Interviewer: The target is a heavy metal-associated domain protein from Eubacteriales: MASADTMGEVMIVSKQSAYFKVPGLDGKHEIKKIKQGLDEIPGVLSVSANGQKDQVAVDYDSSGTNVSAIEKHLRNIGVDAQLISNQDHIM

The starting binder is a nanobody: DVQLVESGGGLVQPGGSLRLSCAASESDFSTRGMAWYRQGPGEQRELVAVIYSKGTTYYADSVKGRFTISRDNAKNMVYLLMSNLRPEDTAVYYCNRGSGNPWGQGTQVTVSS

This is the structural model for those sequences.
């Protein structure tokens, strides 16, 4: 496992996970819209959605983006999301 | 592989302007957000601005109102117009997608009298 500073040809990243409550997260279309919108954010690594819990989880590189940029983009695409938590994943 | 090449940096006096350019090799440029970052002496790299495929933007508070990010999807270009430059804007500026893409060489901006 390499630290953030040891791989010159591959960016070693500080991974974090932001969890959002998205009221009314149902249907295939809404989930697809949210995943596509989040995937275009520079620094987002992966997105998962749970329609039963009205939750979206965003794994991201904290050197590439931040919660403020993620929240702004969600508003720009018309998604009403409330941050539940943001967790740091060292290693 | 997406390769990003930054240009347009230079030495400028406080209050001056510069326009940075970022040329991208294409695979999914038109569907992805693109960002400018900067790293000052002894500092960590920080996000400066983002522009998304449909043209919406994000700016760090430190540059709001002074910097404008734009894109030309036909040419696979991203630009950063920097106005009213300050000494604290001195940094190497990088263009990146941020998602594990290698960083380029960057372009040096120096704001000094």
């Amino acid at each position: 496992m390499a630290s953030a500073d040891t791989m010159g040809e591959v960016m070693i990243v500080s991974k974090q996970s932001a969890y959002f409550k998205v009221p009314g997260l149902d249907g295939k279309h809404e989930i697809k819209k949210i995943k596509q919108g989040l995937d275009e954010i520079p620094g987002v690594l992966s997105v998962s959605a749970n329609g039963q819990k009205d939750q979206v989880a965003v794994d991201y590189d904290s050197s590439g983006t931040n919660v403020s940029a993620i929240e702004k983009h969600l508003r720009n695409i018309g998604v009403d999301a409330q941050l539940i938590s943001n967790q740091d994943h060292i290693m | 592989d997406v390769q990003l090449v930054e240009s347009g940096g230079g030495l400028v006096q406080p209050g001056g302007s510069l326009r940075l350019s970022c040329a991208a090799s294409e695979s999914d440029f038109s569907t992805r957000g693109m960002a400018w970052y900067r790293q000052g002496p002894g500092e960590q790299r920080e996000l400066v601005a983002v522009i998304y495929s449909k043209g919406t933007t994000y700016y760090a508070d430190s540059v709001k109102g002074r910097f404008t990010i734009s894109r030309d999807n036909a040419k696979n270009m991203v630009y950063l117009l920097m106005s009213n430059l300050r000494p604290e804007d001195t940094a190497v500026y990088y263009c990146n997608r941020g998602s594990g893409n290698p960083w380029g060489q960057g372009t040096q901006v120096t704001v000094s009298s």

Where do they meet?

Designer: Around target residues Glu40 to Val44 and Gly64 to Asn76. Numbering is sequential along each chain, not by an antibody scheme. The structures, and the effect of each change, are inferred from computed predictions rather than measured.

Interviewer: Binder Tyr58, in CDR2, rests against target Ser68, Ala69 and Lys72, while binder Ser99, in CDR3, hydrogen-bonds to the target's Val44 backbone. Which way do tyrosine 58 to tryptophan and serine 99 to tyrosine push binding?

Designer: Sharply downward in the prediction, with no reliable placement of the binder. Either larger ring might crowd the interface. The starting design remains the parent sequence, the one each variant builds on.

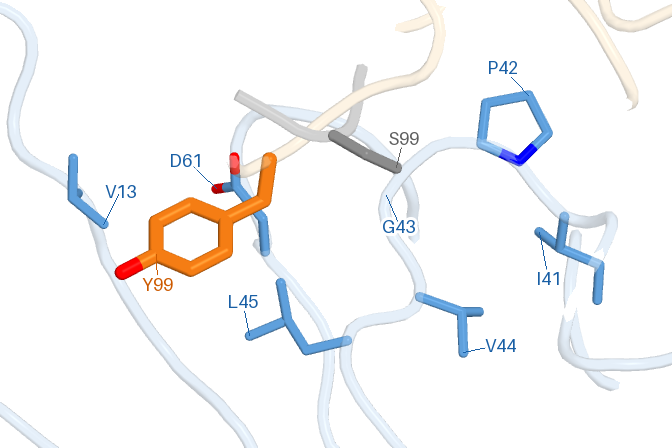
Serine 99 to tyrosine near target Val44, Leu45 and Asp61, with the old side chain gray, the new one orange and the target blue. Here and below, any dashes link polar atoms that lie close in one sampled model; the description keeps to bonds found in a majority of the models.

Interviewer: Assume threonine 57 to histidine, where CDR2 only grazes target Lys72 and Asn76. Is binding predicted to drop?

Designer: No, it's predicted to rise, and this becomes the parent sequence. His57 hydrogen-bonds to target Lys72 through its own backbone, so it may help by adjusting the loop's shape.

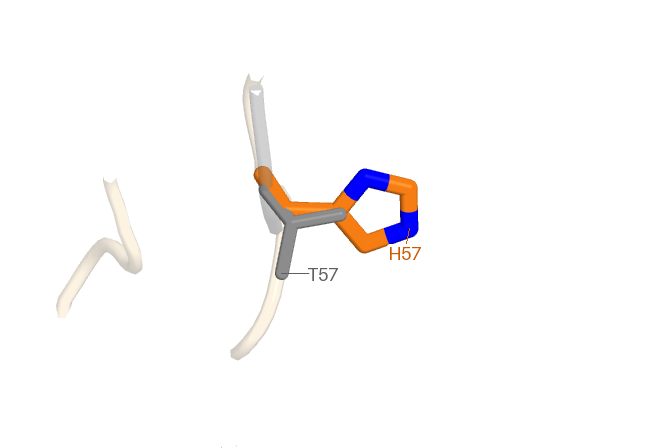
Threonine 57 to histidine, with no target residue close enough to draw.

Interviewer: Binder Tyr52, in CDR2, lies against target Glu40, Ile41 and His73. What happens with tyrosine 52 to phenylalanine?

Designer: Predicted binding decreases greatly, and no convincing complex emerges. Only the hydroxyl is removed, which suggests the ring's polar tip matters.

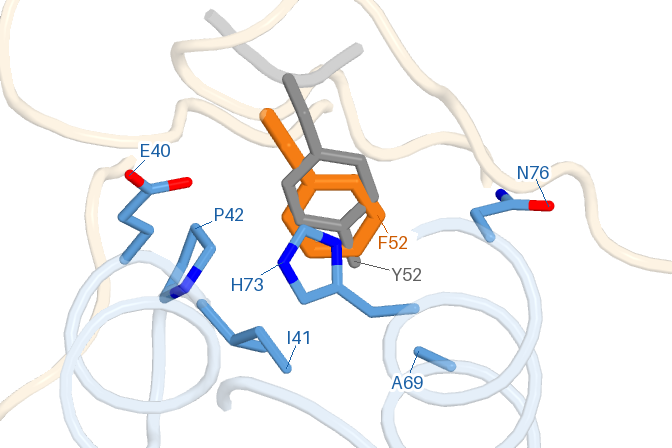
Tyrosine 52 to phenylalanine beside target Glu40, Ile41 and His73.

Interviewer: Binder Tyr58 covers target Ser68, Ala69 and Lys72, and binder Ser99 now hydrogen-bonds to target Asp61. Is tyrosine 58 to asparagine with serine 99 to lysine an improvement or a regression?

Designer: A predicted regression. Lys99 forms a salt bridge with target Asp39, and Asn58 meets target Lys72 and hydrogen-bonds to Asn76. Losing the ring's broad packing may outweigh these gains, though the changes aren't separated.

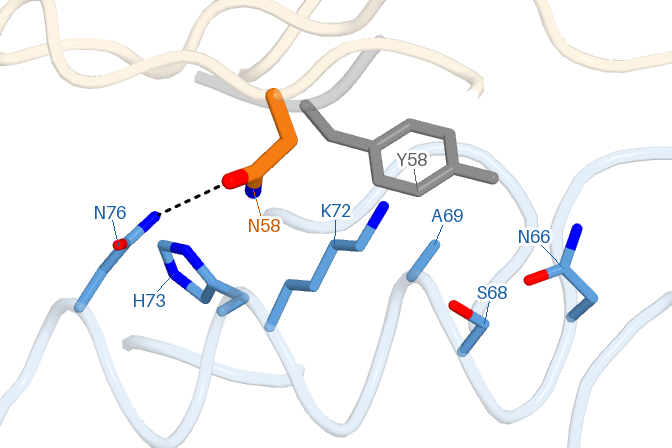
Tyrosine 58 to asparagine beside target Ser68, Ala69, Lys72 and Asn76.

Interviewer: Binder Thr56, in CDR2, touches and hydrogen-bonds to target Asn76. Is complex formation favored or disfavored by threonine 56 to leucine?

Designer: Strongly favored in the model, so it's kept. Leu56 retains the packing without the hydrogen bond, and binder Tyr58 gains a bond to target Ser68. A larger nonpolar surface probably fits this helix better.

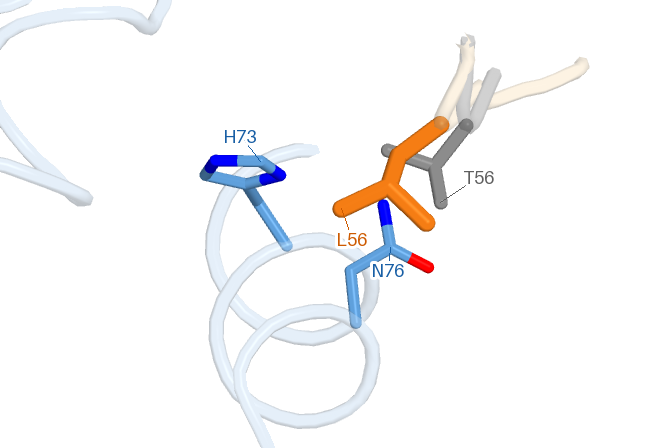
Threonine 56 to leucine beside target His73 and Asn76.

Interviewer: Binder Met34, in CDR1, brushes target Pro42, and binder Gly100, in CDR3, has no lasting contact. Where do methionine 34 to isoleucine and glycine 100 to leucine send binding?

Designer: Upward, by prediction, and both join the parent sequence. Ile34 still brushes Pro42, Leu100 skims target Gly43, Val44 and Leu45, and binder Arg32 gains a hydrogen bond to the target's Asp39 backbone. Replacing glycine may steady CDR3, but either change could be responsible.

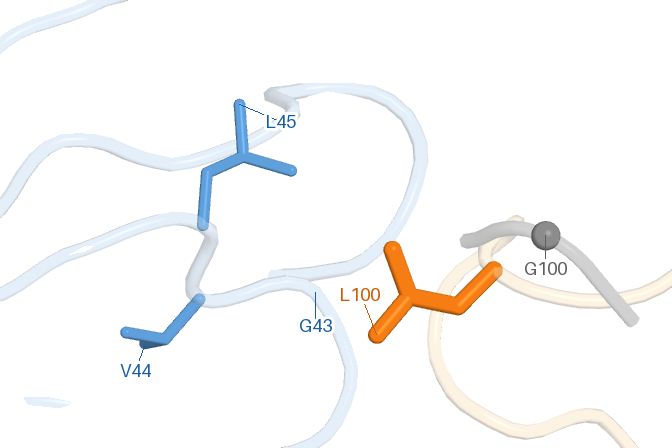
Glycine 100 to leucine near target Gly43, Val44 and Leu45.

Interviewer: In the binder's CDR3, Arg97 grazes target Pro42 and Gly43, and Leu100 has those light contacts. Assume arginine 97 to glutamate and leucine 100 to phenylalanine. Is binding expected to drop?

Designer: Yes, it's expected to drop steeply. The binder docks differently, with Phe100 against another patch that includes target Tyr19 and Ser48. Charge reversal might disfavor the original site, which has acidic residues.

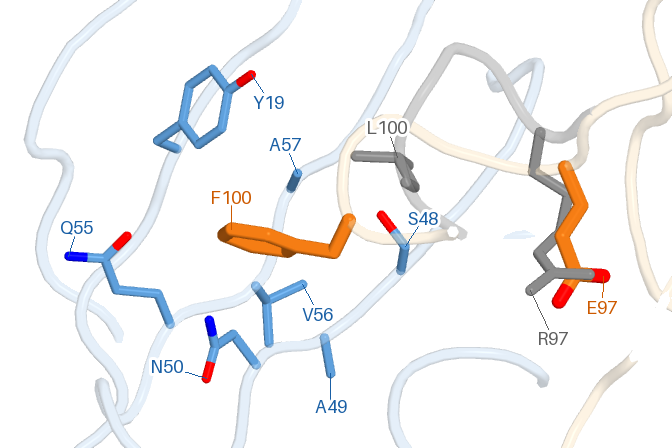
Arginine 97 to glutamate and leucine 100 to phenylalanine, overlaid near target Tyr19, Ser48 and Gln55.

Interviewer: Binder Gly33 shares a backbone hydrogen bond with target Glu40, and binder Gly98 skims target Pro42, Gly43, Asp61 and Gly64. What happens with glycine 33 to lysine and glycine 98 to glutamine?

Designer: Computed binding decreases greatly, leaving the placement uncertain. One or both positions may lack room for a side chain.

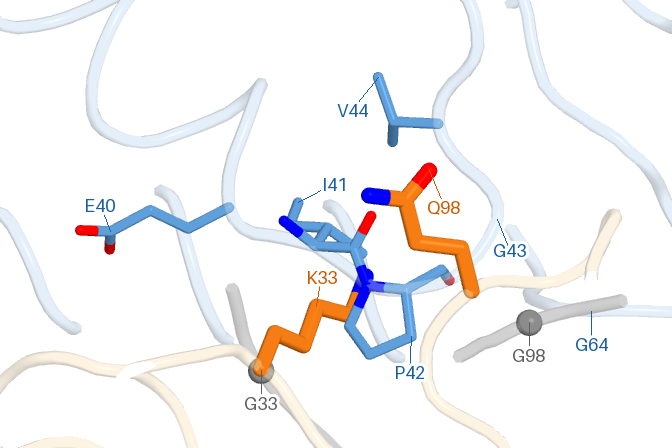
Glycine 33 to lysine and glycine 98 to glutamine, overlaid near target Glu40, Pro42 and Gly43.

Interviewer: Binder Tyr58 holds target Ser68, Ala69 and Lys72, while binder Ser99 now brushes target Asp61, Ser63 and Gly64. Is tyrosine 58 to leucine with serine 99 to tyrosine an improvement or a regression?

Designer: A large predicted regression, without a dependable complex. Leucine lacks tyrosine's flat face and hydroxyl, but bulk at 99 could also be responsible.

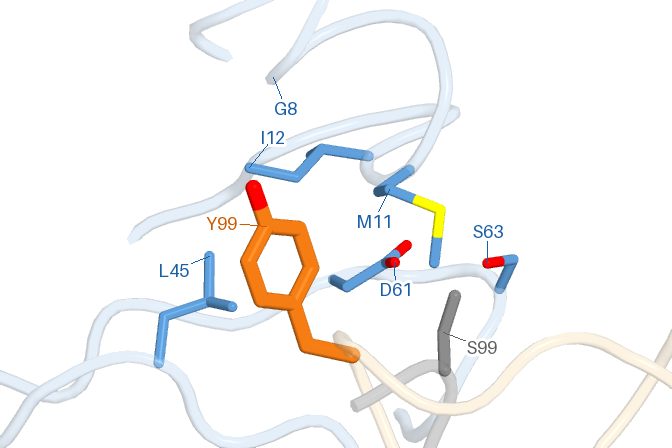
Serine 99 to tyrosine near target Leu45, Asp61 and Ser63.

Interviewer: Binder Arg97 makes only glancing contact with target Pro42 and Gly43. Does arginine 97 to leucine favor or disfavor the complex?

Designer: It's strongly disfavored in the model. Leu97 grazes Pro42, the binder shifts, and its Tyr58 loses the hydrogen bond to target Ser68. Arginine may support the orientation indirectly, through charge or loop shape.

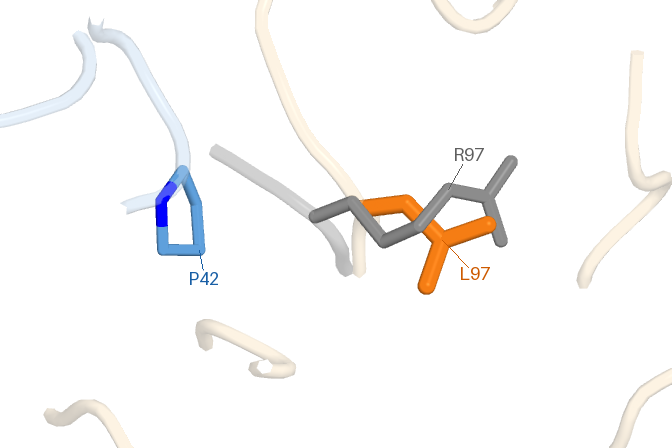
Arginine 97 to leucine near target Pro42.

Interviewer: Binder Tyr52 now contacts target Pro42 besides Glu40, Ile41 and His73. Which way does tyrosine 52 to phenylalanine push binding in this parent sequence?

Designer: Far downward, as computed. The ring keeps its neighbors, but binder His57 and Tyr58 lose their hydrogen bonds to the target helix. The hydroxyl may help align CDR2 as a whole.

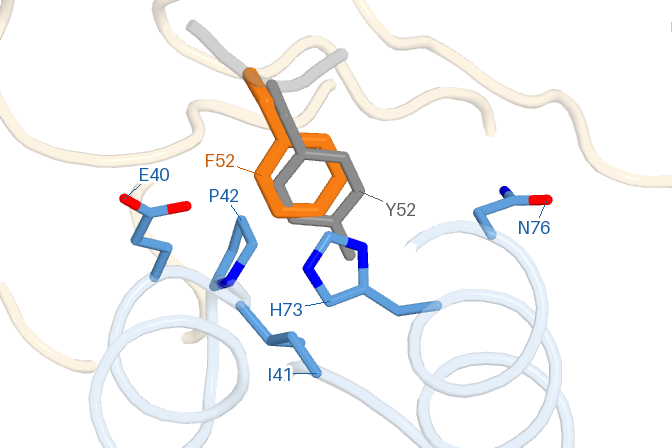
Tyrosine 52 to phenylalanine among target Glu40, Ile41, Pro42 and His73.

Interviewer: Binder Ser99 skims target Asp61, Ser63 and Gly64, and binder Asn101 has no regular partner. Assume serine 99 to lysine and asparagine 101 to glycine. Is binding predicted to drop?

Designer: No, it's predicted to rise, and both carry forward. Lys99 lies along target Leu45 and hydrogen-bonds to its backbone, while Gly101 stays free. Binder Gly98 gains a backbone bond to target Gly43. Lysine's reach and glycine's flexibility may both help seat CDR3.

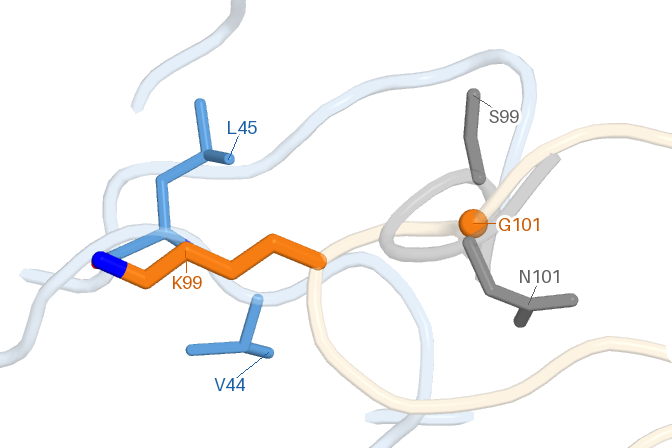
Serine 99 to lysine and asparagine 101 to glycine, overlaid near target Val44 and Leu45.

Interviewer: What happens with tyrosine 52 to glutamate, replacing the ring against target Glu40, Ile41 and His73?

Designer: Predicted binding decreases sharply, with no trustworthy arrangement. Lost packing and repulsion from target Glu40 are plausible causes.

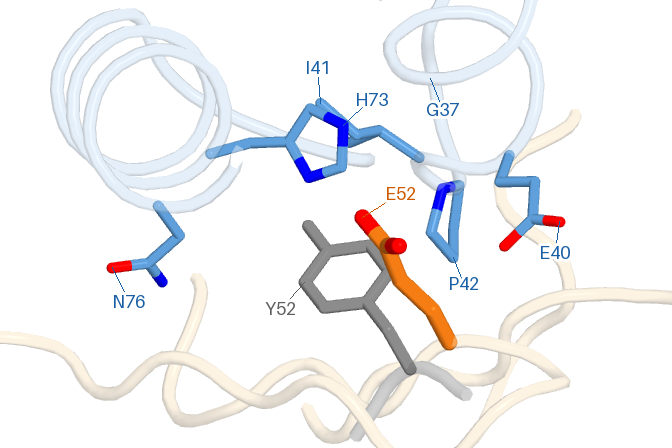
Tyrosine 52 to glutamate near target Glu40, Ile41 and His73.

Interviewer: The backbone of binder His57 hydrogen-bonds to target Lys72 and Asn76. Is returning histidine 57 to threonine an improvement or a regression?

Designer: A large computed regression. The Asn76 bond survives but the Lys72 bond goes, again suggesting that histidine helps position the backbone.

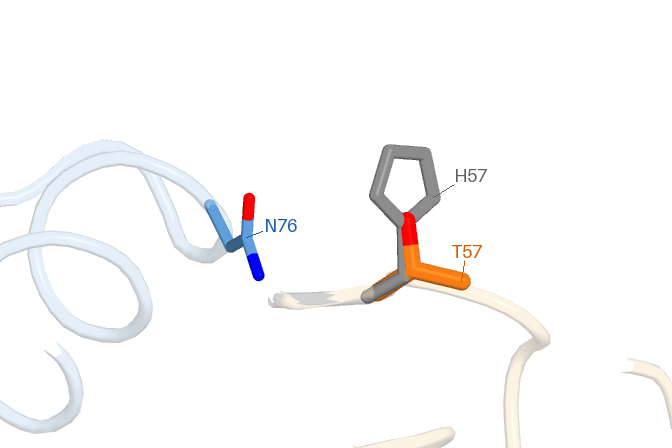
Histidine 57 to threonine near target Asn76.

Interviewer: Binder Tyr52 meets target Glu40, Ile41 and His73, and binder Arg97 grazes target Pro42. Do tyrosine 52 to valine and arginine 97 to tyrosine favor or disfavor the complex?

Designer: They're predicted to disfavor it heavily. Val52 reaches only Glu40, and Tyr97 merely brushes Pro42. Valine seems too short, though replacing the arginine may also cost.

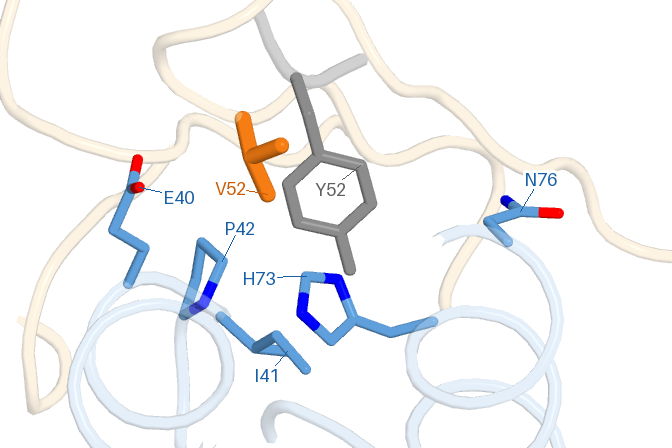
Tyrosine 52 to valine near target Glu40, Ile41 and His73.

Interviewer: Binder Leu100 now nestles against target Gly43, Asp61 and Gly64. Which way does leucine 100 to phenylalanine push binding?

Designer: Downward in the model. Phe100 contacts target Pro42, Gly43 and Gly64, and binder Lys99 loses its packing against target Leu45. The rigid ring may unsettle its neighbor.

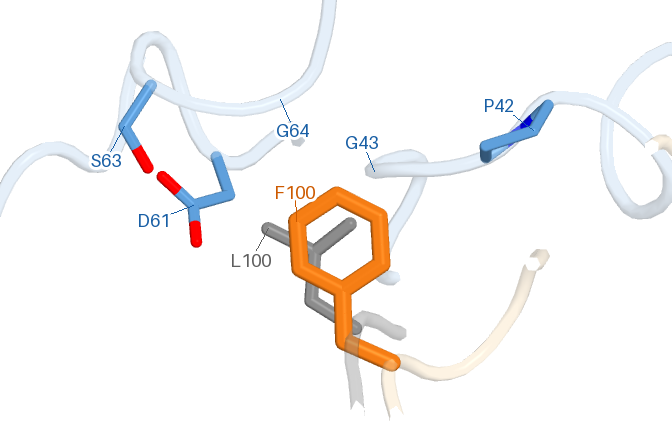
Leucine 100 to phenylalanine near target Pro42, Gly43, Asp61 and Gly64.

Interviewer: Assume lysine 99 to methionine, where lysine touches target Leu45 and bonds to its backbone. Is binding predicted to drop?

Designer: Yes, it's predicted to drop. Met99 finds no stable contact, and binder Leu100 loses packing against target Gly43 and Gly64. Methionine is long but lacks the amino group that probably tethers the loop.

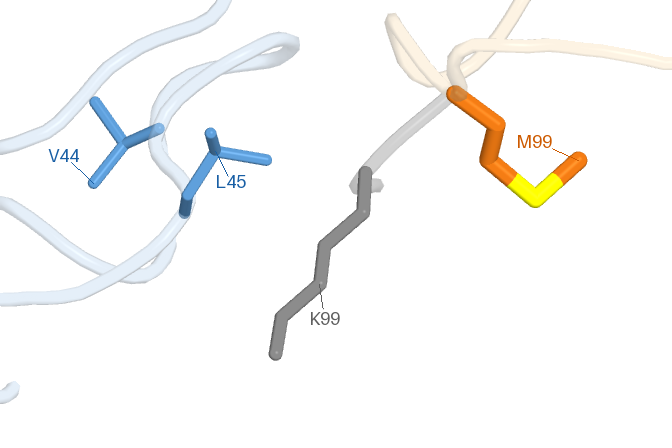
Lysine 99 to methionine near target Val44 and Leu45.

Interviewer: Binder Arg32 brushes target Glu40, while binder Tyr58 bonds to target Ser68 and covers Ala69 and Lys72. What happens with arginine 32 to glycine and tyrosine 58 to alanine?

Designer: Expected binding decreases greatly, and no clear docking remains. Removing the ring is a likely cause, though a looser CDR1 could contribute.

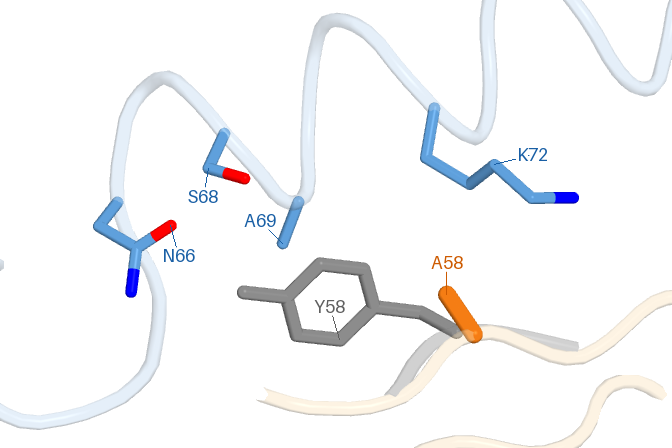
Tyrosine 58 to alanine, overlaid near target Ser68, Ala69 and Lys72.

Interviewer: Take tyrosine 52 to glutamine with tyrosine 58 to leucine. One ring meets target Glu40, Ile41 and His73, the other Ser68, Ala69 and Lys72. Improvement or regression?

Designer: A large predicted regression, with no credible placement. These replacements probably can't reproduce the rings' broad surfaces, but their individual costs are unknown.

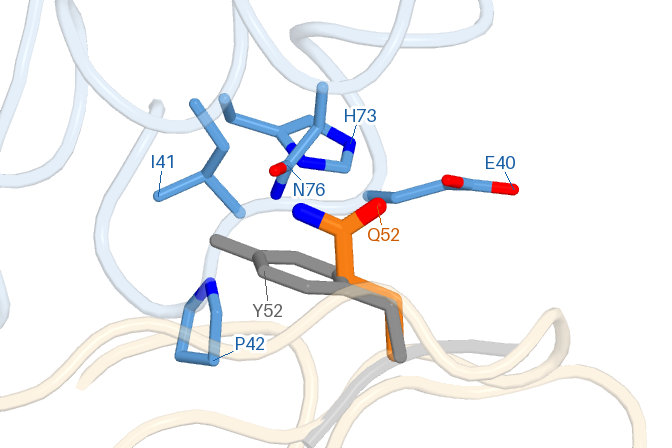
Tyrosine 52 to glutamine, overlaid near target Glu40, Ile41 and His73.

Interviewer: Which design comes out best?

Designer: The one carrying Ile34, Leu56, His57, Lys99, Leu100 and Gly101. It has a confidently modelled interface and is predicted to bind far better than the start.

Its sequence is: DVQLVESGGGLVQPGGSLRLSCAASESDFSTRGIAWYRQGPGEQRELVAVIYSKGLHYYADSVKGRFTISRDNAKNMVYLLMSNLRPEDTAVYYCNRGKLGPWGQGTQVTVSS

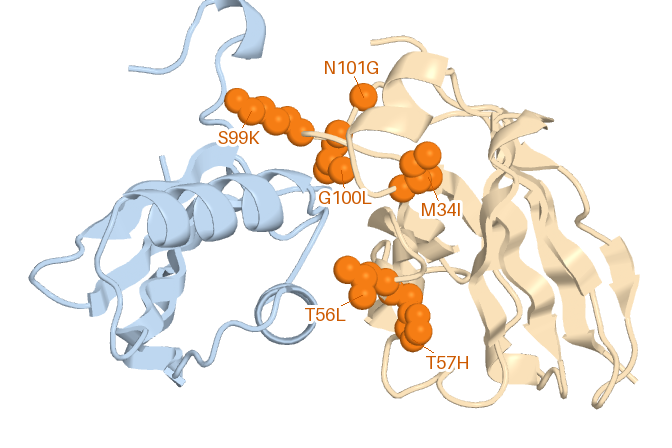
The whole final complex, with the target pale blue, the binder pale orange and side chains that differ from the start as orange spheres.

Interviewer: So what does this target want from a binder?

Designer: The predictions favor a CDR2 fitted to the target helix around Ser68 to Asn76. That means tyrosine at 52, hydroxyl included, nonpolar leucine at 56, and histidine at 57, whose backbone makes the bonds. Tyrosine also looks preferred at 58, although it is never changed alone.

Along the target's Glu40 to Leu45 stretch and Gly64 loop, they favor a long hydrogen-bond donor, lysine, at binder position 99, and leucine over phenylalanine at 100. Binder Gly33 and Gly98 supply backbone bonds, binder Ala35 and Val50 cover target Pro42, and the framework's Tyr37 bonds to target Gly64. The separate value of binder Ile34 and Gly101 is unknown.

The predictions argue against replacing either CDR2 tyrosine, putting long side chains at 33 and 98 together, or treating binder Arg97 as expendable because it touches so little.